# Side-chain replacements in a minibinder against a tick transposon protein

Target, a transposon protein from Rhipicephalus: MTARDLDTCFRFVSQATGTMLCTLEWVDYPWLPGVRKWRKKTLVIAALRRAVEKGSSRQVRLDRVAFLYCWLSSLNLLPVWTLFRFTVAVAKAGGYKAAHLVEHMASALKVLGHRTTSTVTEDKTAVYGCILVDDPEPRAPAHVICVCLWCKLPYMAVYAPNEKIHSDLGVLLAAVLDCDPRRQVCGIYDDLDSARTKALYDALLLSHGSKPVERSLREMN

Starting binder, 64 residues: MSAEEIFIERQIKILKKELKNGKNLERALIFVAALLGFYPDTPFKEELKELYEELKEAIKKKKK

Co-folded model of the target and the binder:
Amino acid sequence: MTARDLDTCFRFVSQATGTMLCTLEWVDYPWLPGVRKWRKKTLVIAALRRAVEKGSSRQVRLDRVAFLYCWLSSLNLLPVWTLFRFTVAVAKAGGYKAAHLVEHMASALKVLGHRTTSTVTEDKTAVYGCILVDDPEPRAPAHVICVCLWCKLPYMAVYAPNEKIHSDLGVLLAAVLDCDPRRQVCGIYDDLDSARTKALYDALLLSHGSKPVERSLREMN
Amino acid sequence: MSAEEIFIERQIKILKKELKNGKNLERALIFVAALLGFYPDTPFKEELKELYEELKEAIKKKKK
Repeated sequence: MTARDLDTCFRFVSQATGTMLCTLEWVDYPWLPGVRKWRKKTLVIAALRRAVEKGSSRQVRLDRVAFLYCWLSSLNLLPVWTLFRFTVAVAKAGGYKAAHLVEHMASALKVLGHRTTSTVTEDKTAVYGCILVDDPEPRAPAHVICVCLWCKLPYMAVYAPNEKIHSDLGVLLAAVLDCDPRRQVCGIYDDLDSARTKALYDALLLSHGSKPVERSLREMN
Repeated sequence: MSAEEIFIERQIKILKKELKNGKNLERALIFVAALLGFYPDTPFKEELKELYEELKEAIKKKKK
């Protein structure tokens, strides 16, 4: 992990509103600064950056950055997500718990020779994972992979801005999903909100086929 | 406010703009239904129900 990696993460963190920063108050991590303690969001963001930098080891600092990427994902602060649909067969074959899927992806990358750190956060309806690929090459940037899964939807969204990891990610997804991931792509979206909107919309339509919208809504209520 | 509530609030703003502009009303109606079904405990539940009925009425006017 380099200072440039931290700068990249904090460029996204800087786009958060005060309301978004207040969501950190619901997370009981001792290293997080108190948001209400600071009068301005710029002071909160500076305190967050110092809290990451003060991590006692490389691994602790990587864990803190991975958490921040999960948080950024949950707040729609990361651009460009690819949406995948699981097949019914995968879901019925004993589908993975979302956290296990992220761990499986990270382990598969380690088998491919990568040094990885991963973390998972959850809310009521979604799981957010981050895998940081921090290979020991001097001055190489870390590769970030973020994943969002919705507990009741057969969809997964992936954020992977570094094209150098895309070949390994494709192999990984093929192994984890037990299918060609290219056949499972629903689209590429400018942000996670757009991907989530598509997943919710399509899940409703697929469960009801060509039924009139009014009938479908009645069956939901 | 949670991250989920922030998401739903943003979607409501977009949906109200679509209603005002008369654009994509059938898709908007389906999406409001999806939000109500997937987020049954949302504090925005009554606002989403009202928006659903407004979208239904707007669609009826266009068909006439």

The site centres on a target helix that runs from charged Asp193 and Arg196 to hydrophobic Leu200 and Leu204, flanked by loops and neighbouring helices. The binder has three helices and meets it mainly with the first two. Every structure and binding outcome here is computed, not measured.

Each mutant is built on the incumbent, the best design so far, and compared with it.

## Mutant 1

Is predicted binding diminished by R10N/Y39M?

Result: Yes, greatly. In the incumbent, Arg10 on helix 1 forms a salt bridge with target Asp193, and Tyr39, in the loop after helix 2, rests on target Thr125. The mutant cannot be placed reliably. Losing the charge pair is a plausible cause, but either replacement could be responsible.

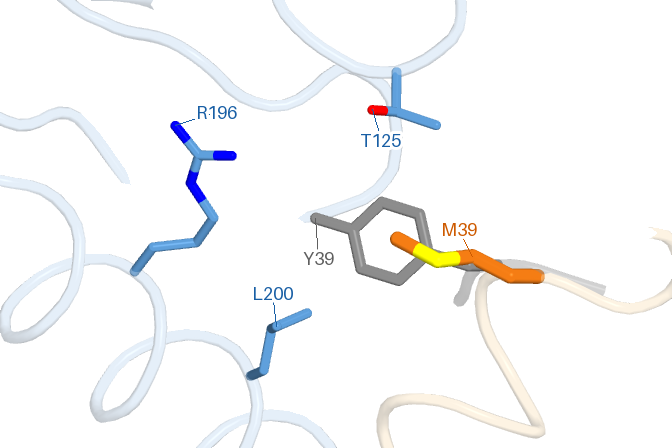
Y39M overlaid on the earlier design's pose near target Thr125, Arg196 and Leu200, with the old side chain gray, the new one orange and target residues blue. These views use one predicted model apiece and draw its polar contacts as dashes; the text counts only contacts that most of the models share.

## Mutant 2

Does Q11M weaken or strengthen the modelled association?

Result: It weakens it sharply, leaving no dependable pose. Gln11 on helix 1 hydrogen-bonds to target Asp193. Methionine is similar in length but lacks the amide, which suggests that this acidic spot needs a polar partner.

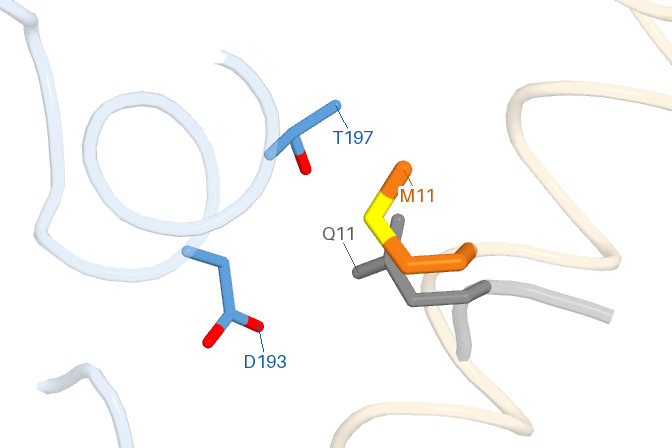
Q11M with target Asp193 and Thr197.

## Mutant 3

How does predicted binding shift, if at all, with G37Y?

Result: It shifts upward, and the mutant becomes the incumbent. Gly37 on helix 2 only grazes target Met220, whereas tyrosine lies against Leu204, His208 and Met220. The binder's adjacent Phe38 also leaves target Thr125 and gains Ala203 and Leu204. The new ring probably covers surface that glycine leaves bare, and it may also steady the helix.

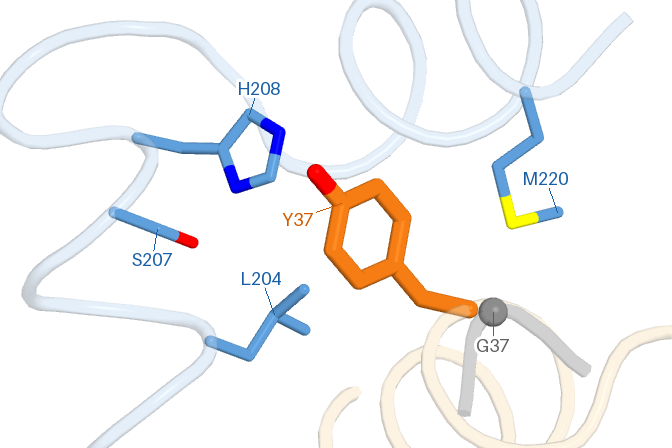
G37Y with target Leu204, Ser207, His208 and Met220.

## Mutant 4

Where does F31H/F38A land relative to the incumbent?

Result: Far below it in predicted binding. Both positions lie on helix 2. His31 keeps target Thr197 but loses Leu200. Phe38 fills a pocket of target Lys152, Leu153, Leu200, Ala203 and Leu204, while alanine merely brushes Thr125 and Leu200. Emptying that pocket is the likelier cause, though the pairing leaves this unproven.

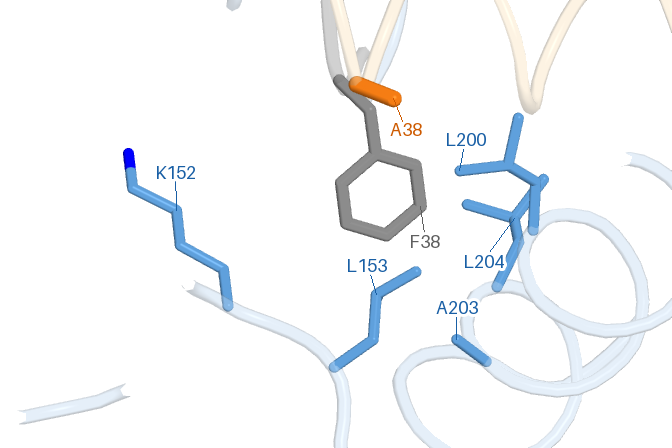
F38A with target Lys152, Leu153, Leu200, Ala203 and Leu204.

## Mutant 5

Is F7Y/F38Y likely to strengthen binding?

Result: Yes, the prediction improves, and both replacements are kept. Each ring retains its packing and adds a hydroxyl. Tyr7 on helix 1 still lies on target Asp193, Arg196 and Leu200, and now hydrogen-bonds to Thr197. Tyr38 stays in its pocket and bonds to the target backbone at Ala203. Either or both may supply the gain.

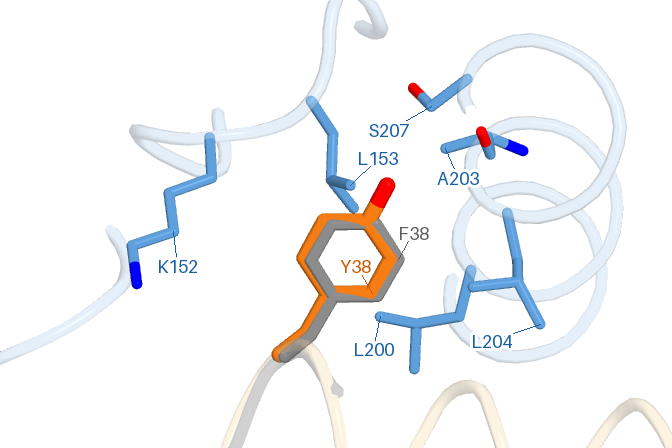
F38Y with target Lys152, Leu153, Leu200, Ala203, Leu204 and Ser207.

## Mutant 6

In which direction does L35I/Y52M push predicted binding?

Result: Downward. Leu35 on helix 2 only skims target Leu200, and isoleucine makes no lasting contact. Tyr52 on helix 3 leans on target Val213 and Leu217, while methionine just grazes Ser216. New contacts elsewhere, with target Arg196 and Met220, apparently do not compensate. Lost packing or a β-branched residue disturbing helix 2 could explain the drop.

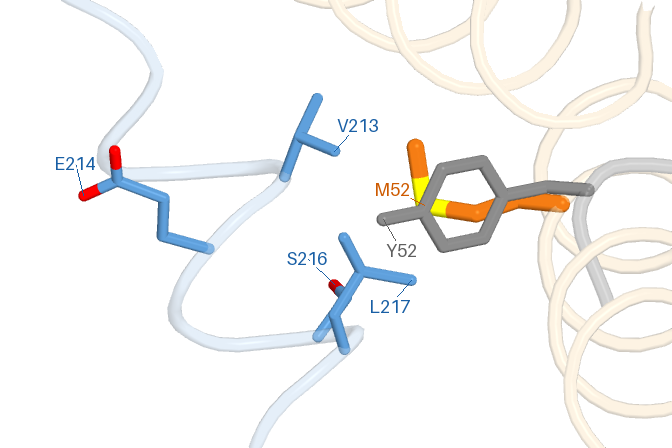
Y52M with target Val213, Glu214, Ser216 and Leu217.

## Mutant 7

Does K64Q diminish the expected binding?

Result: No, it is essentially unchanged, and the incumbent stays. Neither lysine nor glutamine at the binder's C-terminus holds a contact with the target, so the charge there probably matters little.

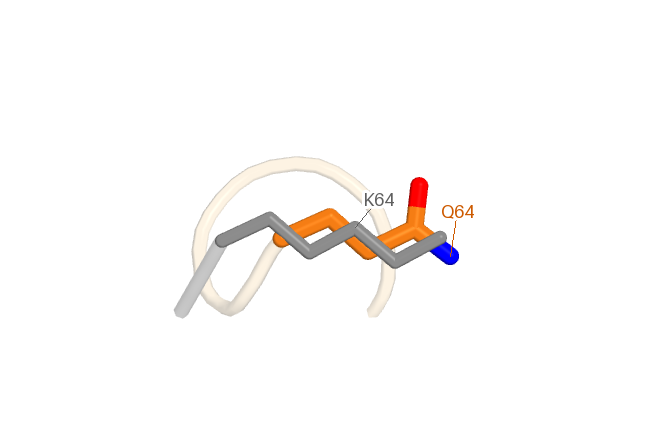
K64Q, with no target residue near enough to draw.

## Mutant 8

Is the predicted association weaker or stronger with E4S/F31I?

Result: Stronger, and both replacements carry forward. Glu4 on helix 1 hydrogen-bonds to target Thr125 but puts a negative charge beside Asp123. Small, neutral serine keeps the Thr125 bond and adds bonds to Asp123 and Arg196, while the binder's first residues settle against target Trp26, Asp123 and Tyr128. Ile31 on helix 2 keeps target Thr197 and gives up Leu200. Relieved repulsion is an appealing explanation, although serine is not tested alone.

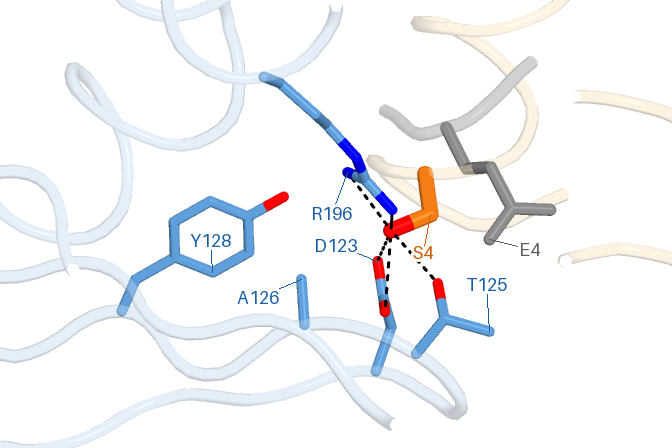
E4S with target Asp123, Thr125, Ala126, Tyr128 and Arg196.

## Mutant 9

What shift in binding, if any, is computed for Y7H/K49Y?

Result: A steep fall. His7 touches target Arg196 and bonds to Thr125, but abandons the tyrosine's contacts with Asp193, Thr197 and Leu200. The binder's Ala3 also loses its packing. Position 49 on helix 3 goes from no stable contact to a glancing one with target Asn221, so the smaller, more polar ring at 7 is the main suspect.

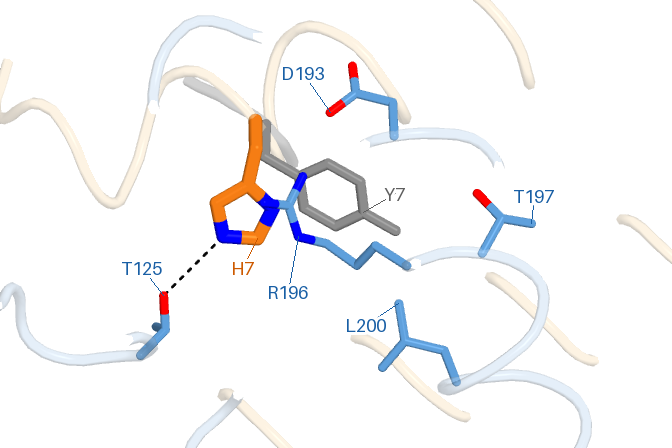
Y7H with target Thr125, Asp193, Arg196, Thr197 and Leu200.

## Mutant 10

Where does the prediction place Y37F/Y52Q against the incumbent?

Result: About level, so neither replacement is kept. Phe37 on helix 2 holds target Leu204 and His208 but not Met220, suggesting that the ring matters more than the hydroxyl. Gln52 on helix 3 lets go of target Val213, Glu214 and Leu217, and the salt bridge from binder Lys56 to Glu214 disappears, at little apparent cost.

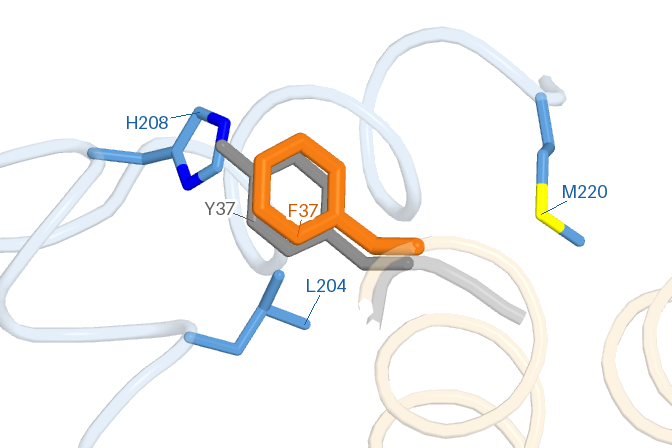
Y37F with target Leu204, His208 and Met220.

## Mutant 11

Is Y52R expected to strengthen binding?

Result: No, it is probably neutral, and the incumbent stands. Arginine drops the tyrosine's contacts with target Val213, Glu214 and Leu217. The Lys56 salt bridge and some Tyr37 packing vanish from the binder too. Position 52 thus looks dispensable, which shifts suspicion in mutant 6 toward L35I, although methionine is never tried alone.

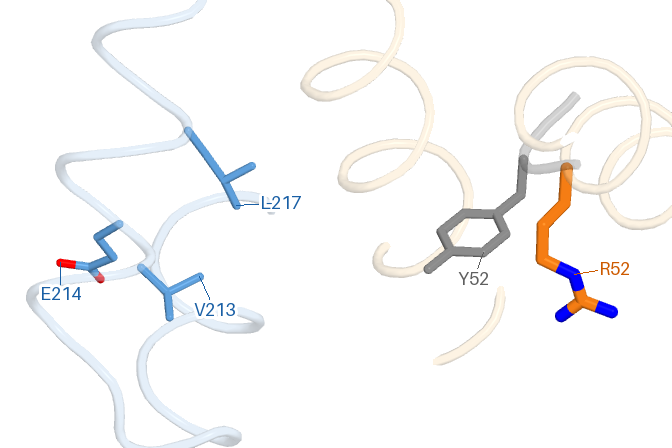
Y52R with target Val213, Glu214 and Leu217.

## Mutant 12

Which way does A34V push modelled binding?

Result: Far downward. Ala34 on helix 2 sits against target Leu200 and Leu204. Valine keeps these and adds Tyr201, yet the binder's N-terminus loses target Trp26, Asp123 and Tyr128. The branched side chain probably wedges a snug interface apart, so an added contact need not be a gain.

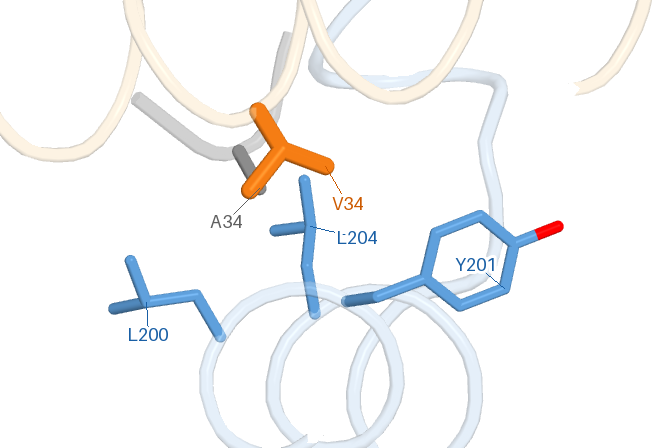
A34V with target Leu200, Tyr201 and Leu204.

## Mutant 13

Is predicted binding reduced in the Y38H/Y39F mutant?

Result: Yes, it is reduced. At the end of helix 2, His38 retains only target Leu200 from the pocket and loses the hydrogen bonds to Ala203 and Ser207. In the following loop, Phe39 still rests on target Thr125 and Leu200 but touches Arg196 without bonding to it. An underfilled pocket and the missing hydroxyl may both contribute.

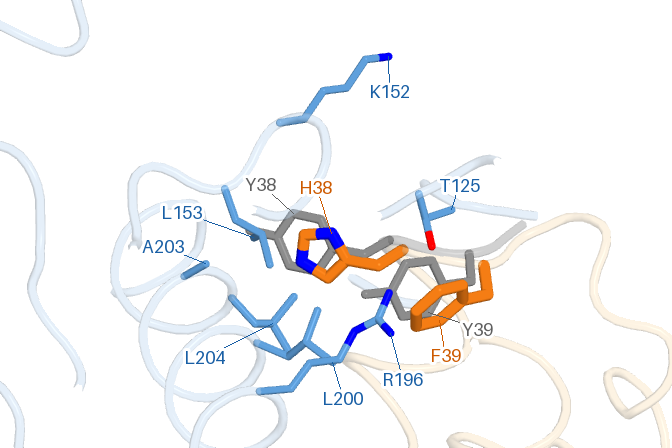
Y38H/Y39F with target Thr125, Lys152, Leu153, Arg196, Leu200, Ala203 and Leu204.

## Mutant 14

Does Y7P/K56Q loosen or tighten the computed association?

Result: It loosens it greatly, and the pose moves. Proline removes the ring's packing and its bonds to target Thr197, leaving a backbone hydrogen bond to Arg196. It may also distort helix 1. Gln56 on helix 3 forfeits the salt bridge to target Glu214, but mutants 10 and 11 tolerate that loss, which points to position 7.

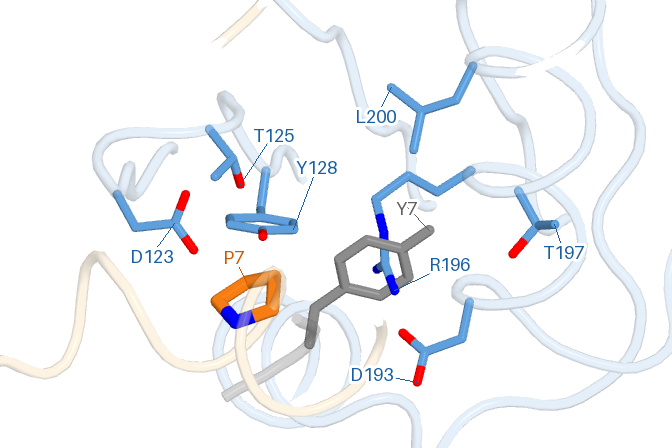
Y7P with target Asp123, Thr125, Asp193, Arg196, Thr197 and Leu200.

## Mutant 15

How, if at all, does Y7K/L36F shift predicted binding?

Result: Sharply downward, with no trustworthy pose from which to read new contacts. Lysine removes the helix 1 ring and could bring a positive charge near target Arg196. Phenylalanine adds bulk on helix 2, where Leu36 meets target Leu217. Either may hurt, though the outcome matches the other losses of the ring at 7.

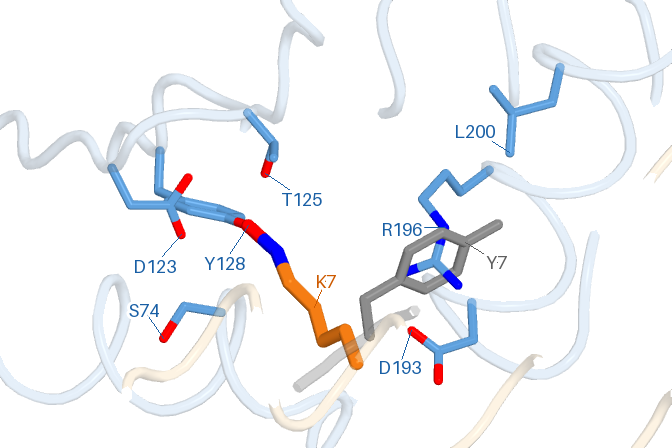
Y7K with target Asp123, Thr125, Asp193, Arg196 and Leu200.

## Mutant 16

Where does Y38W stand relative to the incumbent?

Result: On par in predicted binding, so tyrosine stays. Tryptophan covers target Lys152, Leu153, Leu200 and Ala203, loses Leu204, and trades the hydrogen bonds to Ala203 and Ser207 for one to the Leu200 backbone. Some packing earlier in helix 2 is lost. The pocket seems to accept a larger ring without rewarding it.

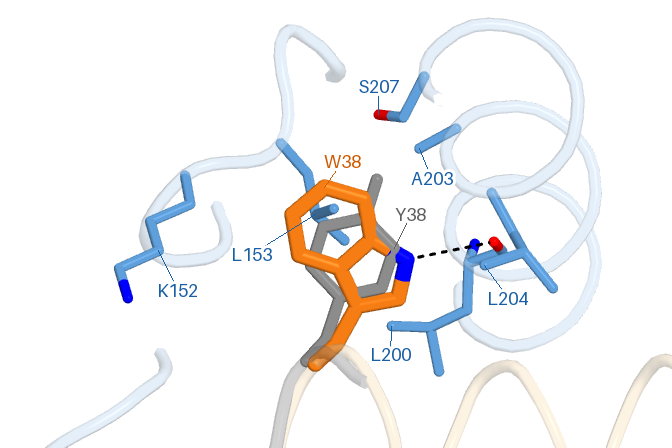
Y38W with target Lys152, Leu153, Leu200, Ala203, Leu204 and Ser207.

## Mutant 17

Is L36V/K56F likely to improve binding?

Result: No, it is predicted to be about neutral, and the incumbent remains. Position 36 on helix 2 exchanges target Leu217 for Met220, and binder Leu29 picks up target Val213. Phe56 on helix 3 loses the Glu214 salt bridge and finds no other partner. This edge of the interface appears forgiving.

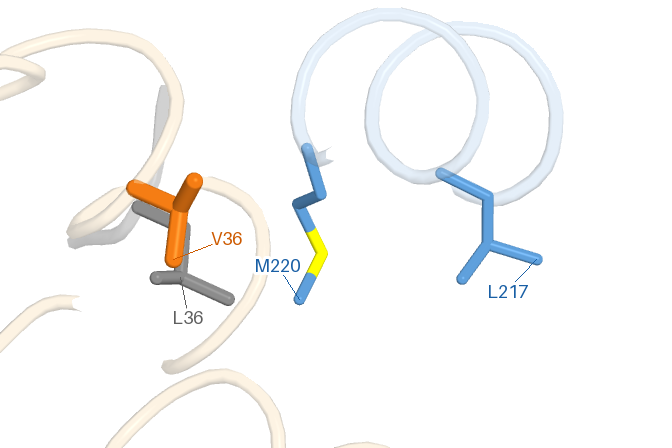
L36V with target Leu217 and Met220.

## What the target wants

The best design is mutant 8, which carries E4S/F7Y/F31I/G37Y/F38Y and is predicted to bind far better than the starting binder, with a confidently modelled interface.

Its sequence: MSASEIYIERQIKILKKELKNGKNLERALIIVAALLYYYPDTPFKEELKELYEELKEAIKKKKK

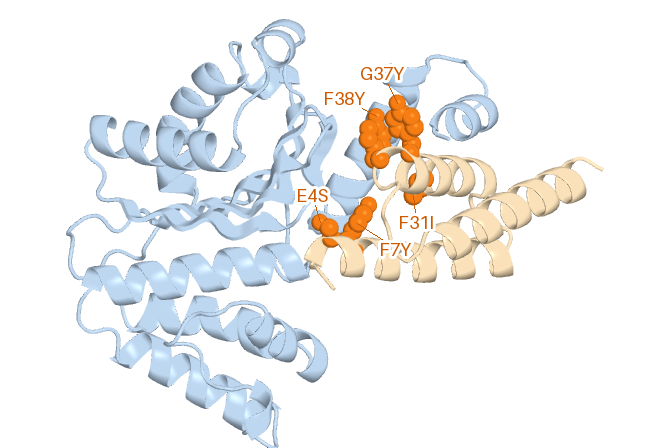
The whole final complex, with the target pale blue, the binder pale orange and side chains that differ from the start as orange spheres.

The predictions favor aromatic rings at binder positions 7, 37 and 38. Tyr7 spans target Arg196 and Leu200 while bonding to Thr197. Tyrosine, or apparently phenylalanine, at 37 covers target Leu204 and His208. Tyrosine or tryptophan at 38 fills the pocket around target Leu153, Leu200 and Ala203. Among these rings, binder position 34 does better as alanine than as valine.

At the polar end, the predictions favor Gln11 facing target Asp193 and, on evidence from paired replacements only, Arg10 at the same aspartate, serine at 4 beside target Asp123, and Tyr39 bonding to target Arg196. Binder positions 52, 56 and 64 appear to contribute little.

The changes to avoid, by these predictions, are a hydrophobic residue at 11, branched bulk at 34 and, probably, an acid at 4 or the loss of a large ring at 7, 37 or 38.